# Fitting a minibinder to the strands and loops of a TonB-dependent receptor

How do you grip a surface where greasy side chains, charges and bare backbone sit side by side? Hydrophobic groups favor burial, but polar groups give up water when covered and need new hydrogen-bond partners in return. That is the problem posed by this site on a TonB-dependent receptor from Alphaproteobacteria, whose sequence here may represent just one domain.

The target: MADRFSAHADSPEAPATAPYPIVPSDTVELPQVPKGIYVGTGGDLTLRGMRGSADVTYRNLPDASYIAVRAQYVRATGTTATNLIAEA

The starting design, a 92-residue minibinder: SDAFKDLEIESIELEKLENGNEYVIVKFKSGMTITFIYFPSTGKISMFSEGKVSPEMEKMFDEIIEEVKKEGKEAFYEIVKRKVEEFVEENQ

The two are predicted to dock like this:
Amino acid sequence: MADRFSAHADSPEAPATAPYPIVPSDTVELPQVPKGIYVGTGGDLTLRGMRGSADVTYRNLPDASYIAVRAQYVRATGTTATNLIAEA
Amino acid sequence: SDAFKDLEIESIELEKLENGNEYVIVKFKSGMTITFIYFPSTGKISMFSEGKVSPEMEKMFDEIIEEVKKEGKEAFYEIVKRKVEEFVEENQ
Repeated sequence: MADRFSAHADSPEAPATAPYPIVPSDTVELPQVPKGIYVGTGGDLTLRGMRGSADVTYRNLPDASYIAVRAQYVRATGTTATNLIAEA
Repeated sequence: SDAFKDLEIESIELEKLENGNEYVIVKFKSGMTITFIYFPSTGKISMFSEGKVSPEMEKMFDEIIEEVKKEGKEAFYEIVKRKVEEFVEENQ
């Protein structure tokens, strides 16, 4: 099926076109840097942003929430939230 | 561990995103940040910071959650501002 917006420039604010489930890992980077992360089941989420010098932990994320962060890593350690989707 | 020792606040700014989420970003002169996020669909608050979360910061976060729950979303920025300023004063 043709994408009627294929001529439009992609940007961090454009809709995601290649979403994928996140498998948290302490050592392996995300295969694609997302525009943000959908959080299906809330909790804490530990990640490293593309320009981050250190990991950060989002505390107390709600179910069915979205955070606008271009993440390089989503860590297994310190992440209790699940059903995470990278919106790439 | 004492990332907040000798802290001076540089700025406390509110950013409202198009999806309705509200970020209150606390920047310290050291370059450290603490960010609080209000999710309007649930009324819940999340937080993240660079560095280690101290027991004192966890207490401040819990207090912010409780006060916003009582006073509503329109007080979110003012509650965060006041609680962070108190936290800095008490932990100098």

The site includes a target strand running from V56 to R59, a loop carrying N60, L61 and P62, and another strand from S65 to I67. The binder meets it mostly with its own strands, especially the fourth, where M47 pairs backbone to backbone with target R59.

All the structures and binding outcomes here come from computation, and none has been measured. Each step is compared with the working design, meaning the best one so far.

## 1. F39V

F39, on the binder's third strand, rests against target L61, P62 and S65. Substituting valine leaves a binder that is predicted to be weaker, and the substitution is dropped.

The variant has no reliable modelled pose, so its contacts are unknown. Valine is hydrophobic but short, and probably cannot span the patch that the ring covers.

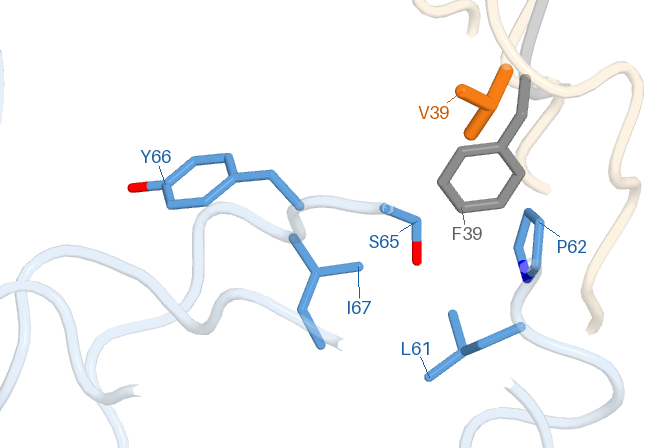
F39V laid onto the earlier pose near target L61, P62 and S65, with the old side chain in gray, the new one in orange and target residues in blue. The close-ups each come from a single predicted structure, whose polar contacts are dashed; the text goes by what most predictions agree on, which may be fewer bonds.

## 2. K44V

Binder K44, on the fourth strand, leans on target P62. The binder is altered by K44V, and its predicted grip is loosened. Lysine stays.

The complex can no longer be placed with confidence. Lysine offers a long hydrocarbon stem with a charged tip, and that combination may suit the edge of an interface.

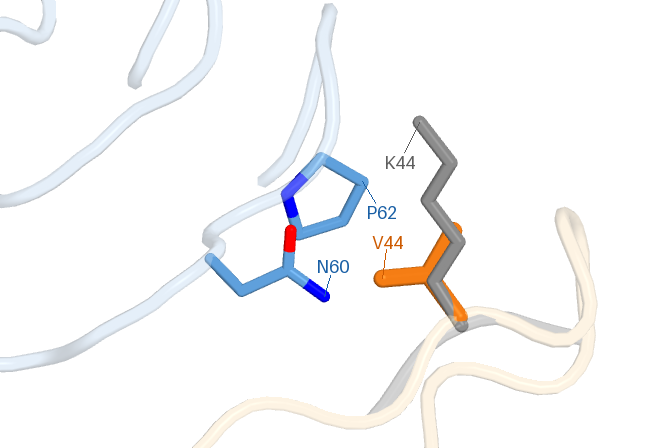
K44V beside target N60 and P62.

## 3. E50F

E50, in the loop after the binder's fourth strand, only grazes target V56. E50F weakens predicted binding and is set aside.

An aromatic ring next to a valine sounds compatible, yet no dependable pose emerges. The loop may lack room for so bulky a group.

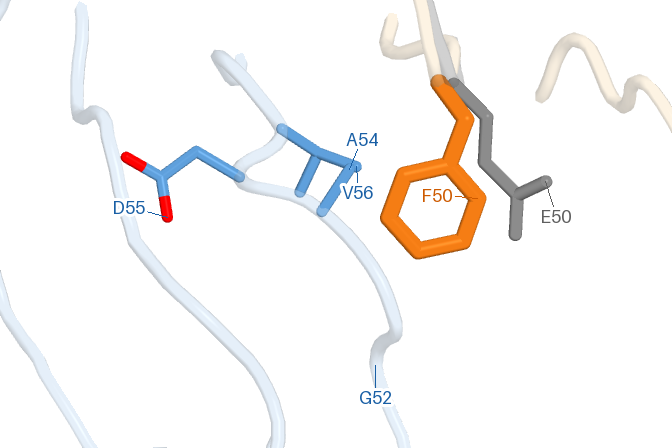
E50F superimposed on the earlier pose, near target D55 and V56.

## 4. G51P

The next residue in that binder loop, G51, has no lasting contact with the target. After G51P, the binder is expected to bind tighter, and this becomes the working design.

The proline makes no lasting contact either, so the gain seems indirect. Glycine allows many backbone shapes and proline few, and a stiffer loop may hold the neighboring strand ready to bind.

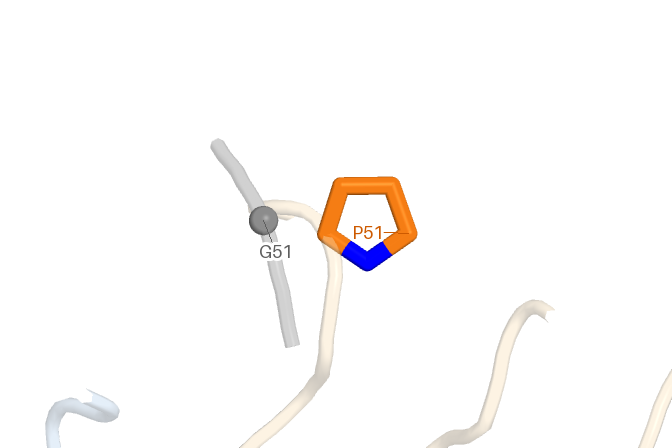
G51P, with no target residue close enough to be drawn.

## 5. E18V

Binder E18 sits in a loop close to target E13, putting like charges together. E18V leaves a binder predicted to be about equally good, so the working design keeps its glutamate.

Valine removes the charge pairing but finds no stable contact of its own. The repulsion probably costs little, perhaps because water screens it.

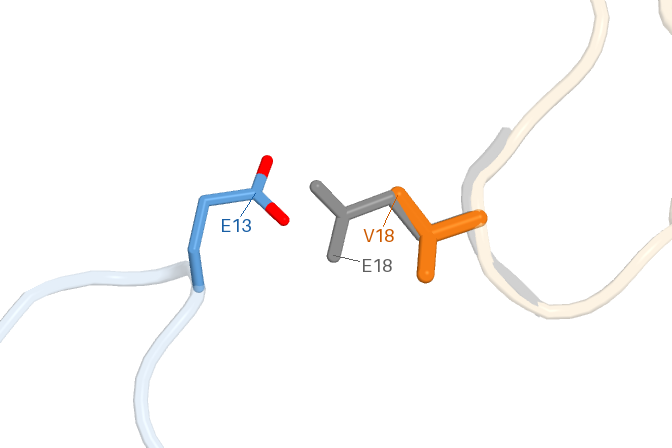
E18V near target E13.

## 6. T42M

T42, in the loop between the binder's third and fourth strands, just brushes target P62. Methionine goes in, and the modelled grip becomes much looser. T42 stays.

The methionine does settle against P62, so a fuller contact is no guarantee of a better design. The contacts do not explain the loss, though a long side chain may disturb this short turn.

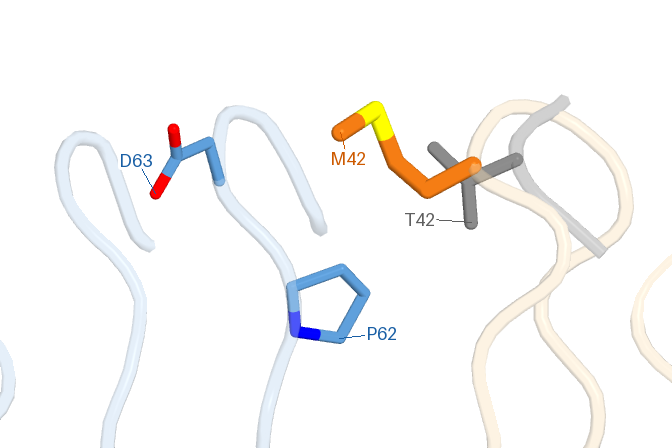
T42M beside target P62 and D63.

## 7. F39D

In the working design, binder F39 touches target I67 as well as L61, P62 and S65. F39D greatly weakens predicted binding and is discarded.

No trustworthy pose remains. Aspartate takes away the ring's broad surface and brings a charge to a mostly nonpolar patch, and both changes probably hurt.

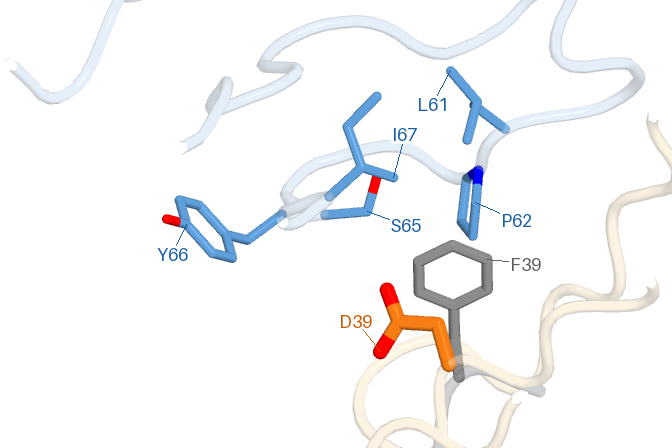
F39D laid onto the earlier pose, facing target L61, P62, S65 and I67.

## 8. N21W

N21, on the binder's second strand, hydrogen-bonds to the backbone of target Y66. With tryptophan there, the binder is expected to bind far more loosely, so asparagine stays.

The variant's position on the target is uncertain. A small amide is well suited to meeting exposed backbone, whereas a large indole is unlikely to reproduce that geometry.

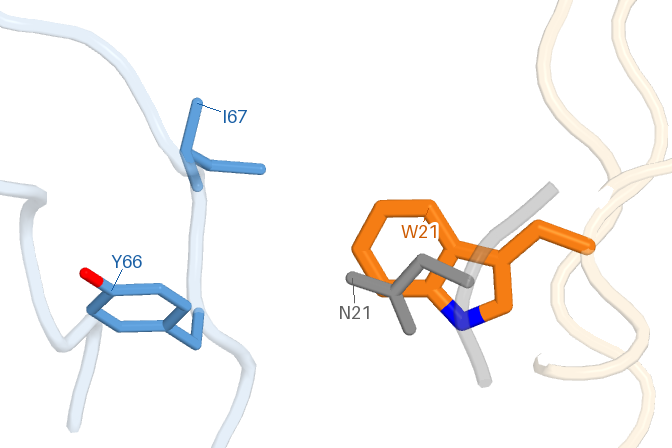
N21W beside target Y66 and I67.

## 9. F39M

This substitution puts a flexible hydrophobic chain in place of binder F39, the ring that covers target L61, P62, S65 and I67. It leaves a much weaker binder in the prediction and is not kept.

Again the pose is unresolved. Taken with valine and aspartate, this suggests that greasiness is not enough, and that the patch favors the flat, rigid shape of phenylalanine.

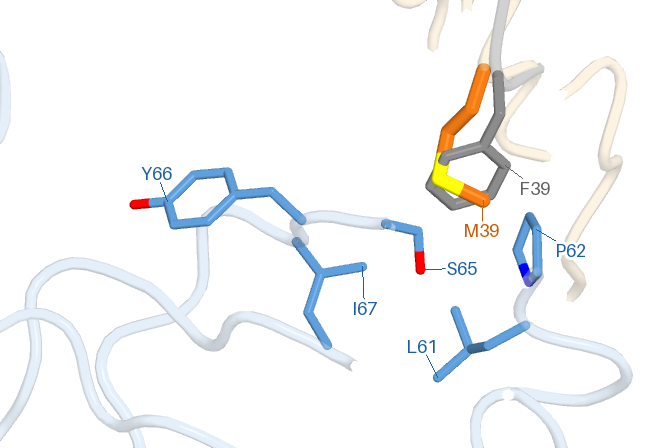
F39M overlaid on the earlier pose, near target L61, P62, S65 and I67.

## 10. K44M

Binder K44, lying against target P62, is changed to methionine, which is similarly long but uncharged. The predicted grip loosens sharply, and K44 remains.

There is no convincing pose to inspect. Since both a short and a long hydrophobic replacement lose ground, lysine's charged tip may matter, although it shows no salt bridge to the target.

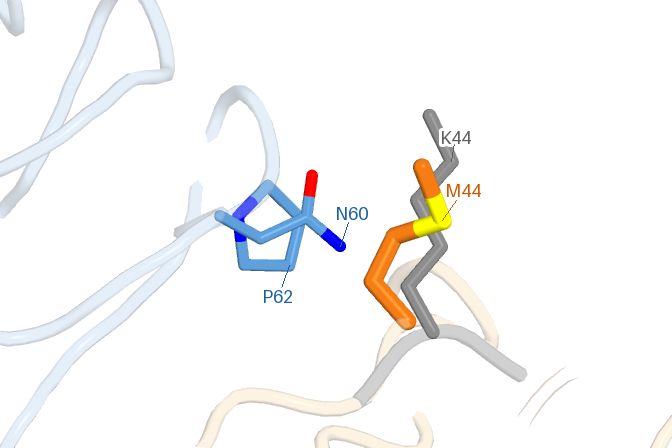
K44M laid onto the earlier pose, beside target N60 and P62.

## 11. F48A

F48, on the binder's fourth strand, lies against target V56 and Y58. F48A strengthens predicted binding and joins G51P in the working design.

Alanine still touches Y58 but gives up V56. Binder S46 also loses contact with target L61, and a salt bridge from binder E58 to target R59 disappears. In exchange, binder S49 pairs its backbone with target T57 and hydrogen-bonds to R59, which also bonds to the backbone of binder E50. The ring was probably acting as a spacer, and removing it lets the strands zip further together.

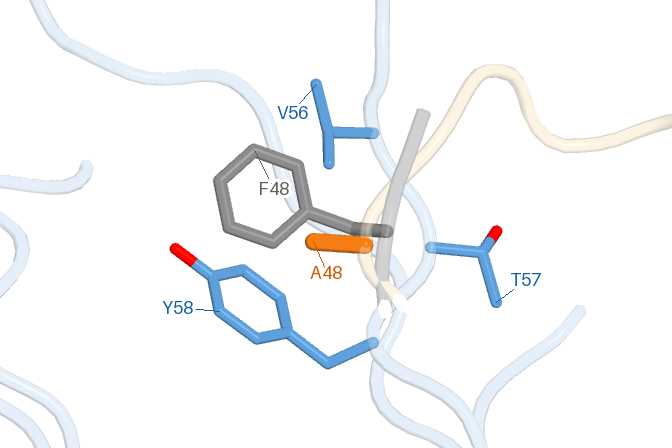
F48A opposite target V56, T57 and Y58.

## 12. A3D, T42S and E50P

Three binder loop positions change together. A3 has no persistent target contact, T42 now rests on target P62, and E50 hydrogen-bonds through its backbone to target R59. After these substitutions, the binder is predicted to bind tighter, and all three are carried forward.

D3 likewise makes no regular contact, S42 only skims P62, and P50 keeps the backbone bond to R59. A second proline may further stiffen that loop, but no substitution was tested alone, so the gain belongs to the group.

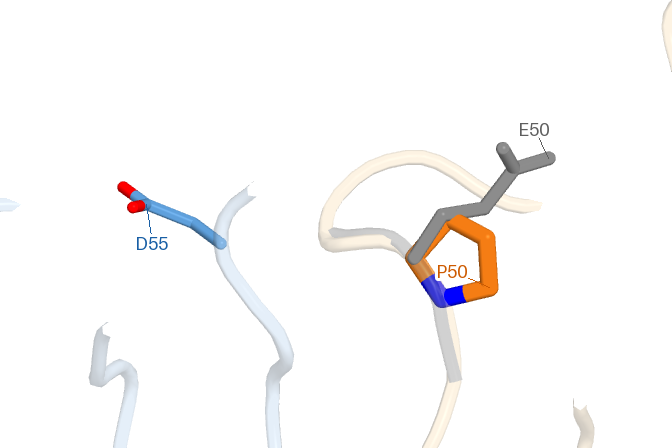
E50P, one of the three substitutions, near target D55.

## 13. A48V

Binder A48 touches target Y58. A48V leaves a binder that is about as good in the model, and alanine is retained.

Valine reaches V56 as well as Y58, and binder E18 is no longer close to target E13, yet neither change brings a clear benefit. This position appears to accept a small or modest side chain, with little reward for extra packing.

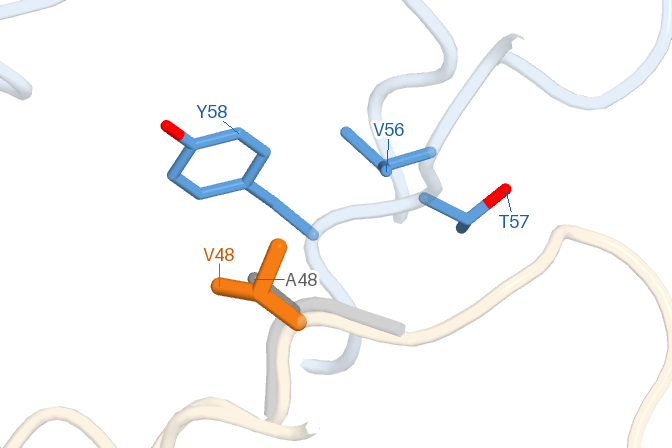
A48V opposite target V56, T57 and Y58.

## 14. S49A

S49, on the binder's fourth strand, pairs with the backbone of target T57 and hydrogen-bonds to R59. The binder is altered by S49A, and its predicted grip stays about as it was. The working design keeps serine.

Alanine preserves the T57 pairing and loses the bond to R59, while F61, on the binder's first helix, comes to rest on that arginine. The hydroxyl seems dispensable, or the new packing makes up for it.

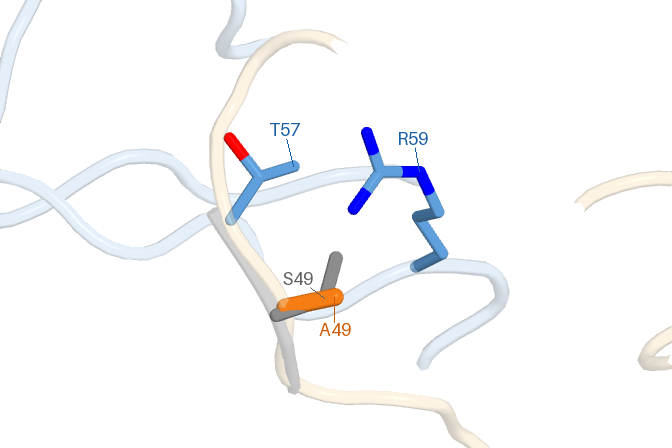
S49A beside target T57 and R59.

## 15. S49Y

Here binder S49, with its bonds to target T57 and R59, gives way to tyrosine. S49Y strongly weakens predicted binding and is rejected.

The T57 pairing survives, and both the tyrosine and binder F61 lie against R59. However, R59 loses its hydrogen bonds to position 49 and to the backbone of binder P50 and P51, along with its contact with binder V53. Since alanine is tolerated, the likely problem is bulk that displaces the arginine from the binder's loop.

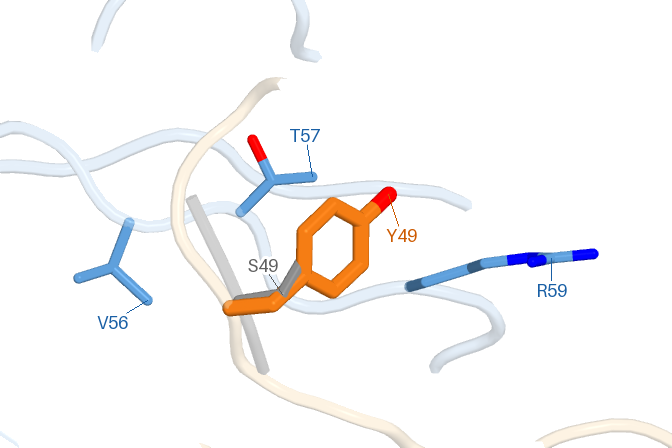
S49Y near target V56, T57 and R59.

## 16. S46D

Binder S46, in the fourth strand, hydrogen-bonds to the backbone of target R59. After S46D, the binder is expected to bind far more loosely, and serine stays.

The prediction yields no secure pose. An acid near an arginine may look attractive, but the partner here is backbone. Aspartate cannot donate a hydrogen bond as serine can, and burying its charge between strands is probably costly.

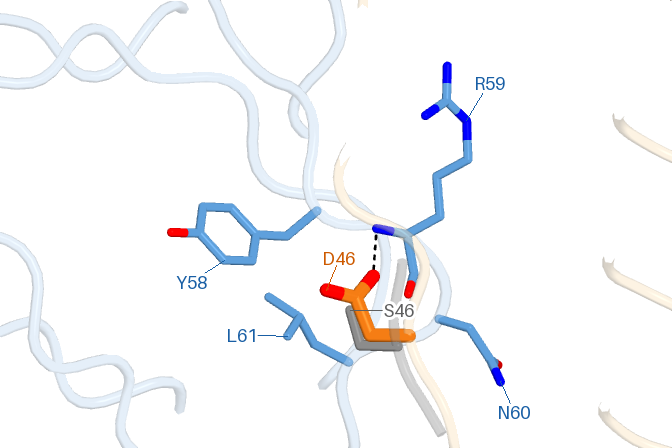
S46D near target Y58, R59, N60 and L61.

## 17. M47R

M47, on the same binder strand, pairs its backbone with target R59. M47R leaves a binder predicted to be much weaker and is not adopted.

The backbone pairing holds, and binder S46 even gains hydrogen bonds to the backbone of target N60 and L61, plus packing on L61. But the new arginine presses against R59, bringing positive charges together, and R59 loses its links to binder S49, P50 and V53. Repulsion and crowding probably push it out of place.

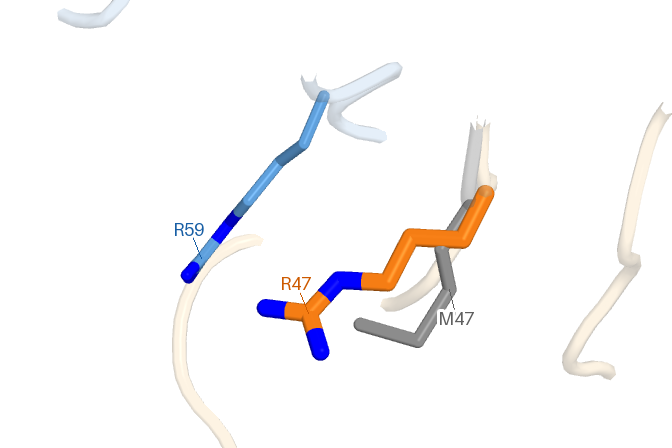
M47R beside target R59.

## The resulting design

The best design overall is the one from step 12, carrying A3D, T42S, F48A, E50P and G51P. It is predicted to bind far better than the starting design, and its interface is modelled with confidence.

Its sequence: SDDFKDLEIESIELEKLENGNEYVIVKFKSGMTITFIYFPSSGKISMASPPKVSPEMEKMFDEIIEEVKKEGKEAFYEIVKRKVEEFVEENQ

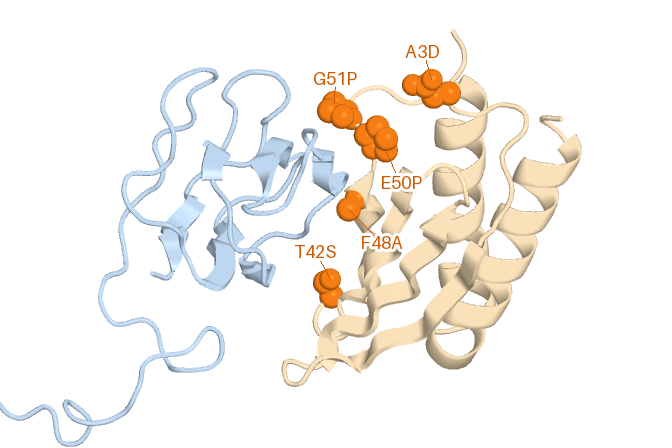
The whole final complex, with the target in pale blue, the binder in pale orange and side chains that differ from the start as orange spheres.

## What this target wants

The predictions favor a binder strand that lies close along the target's backbone, with binder I45 bonding to target N60, M47 and S46 to R59, and S49 to T57. Small side chains suit this stretch: serine at 46, alanine or valine at 48, and serine or alanine at 49.

They also favor a snug home for target R59, formed by binder S49, V53 and the backbone of P50 and P51. Proline at 51 helps on its own, while proline at 50 is supported only as part of a group.

Elsewhere, the preferred binder residues are phenylalanine at 39 over target L61, P62 and S65, lysine at 44 against P62, and asparagine at 21 for the backbone of Y66. Binder I37 and F61 add packing on target Y58 and N60, though neither was varied.

The models argue against large rings at binder positions 21, 48, 49 and 50, methionine at 42, hydrophobic replacements at 44, an acid at 39 or 46, and a positive charge at 47. Above all, they favor keeping the ring at 39 while leaving room for the strands to pair and for target R59 to settle.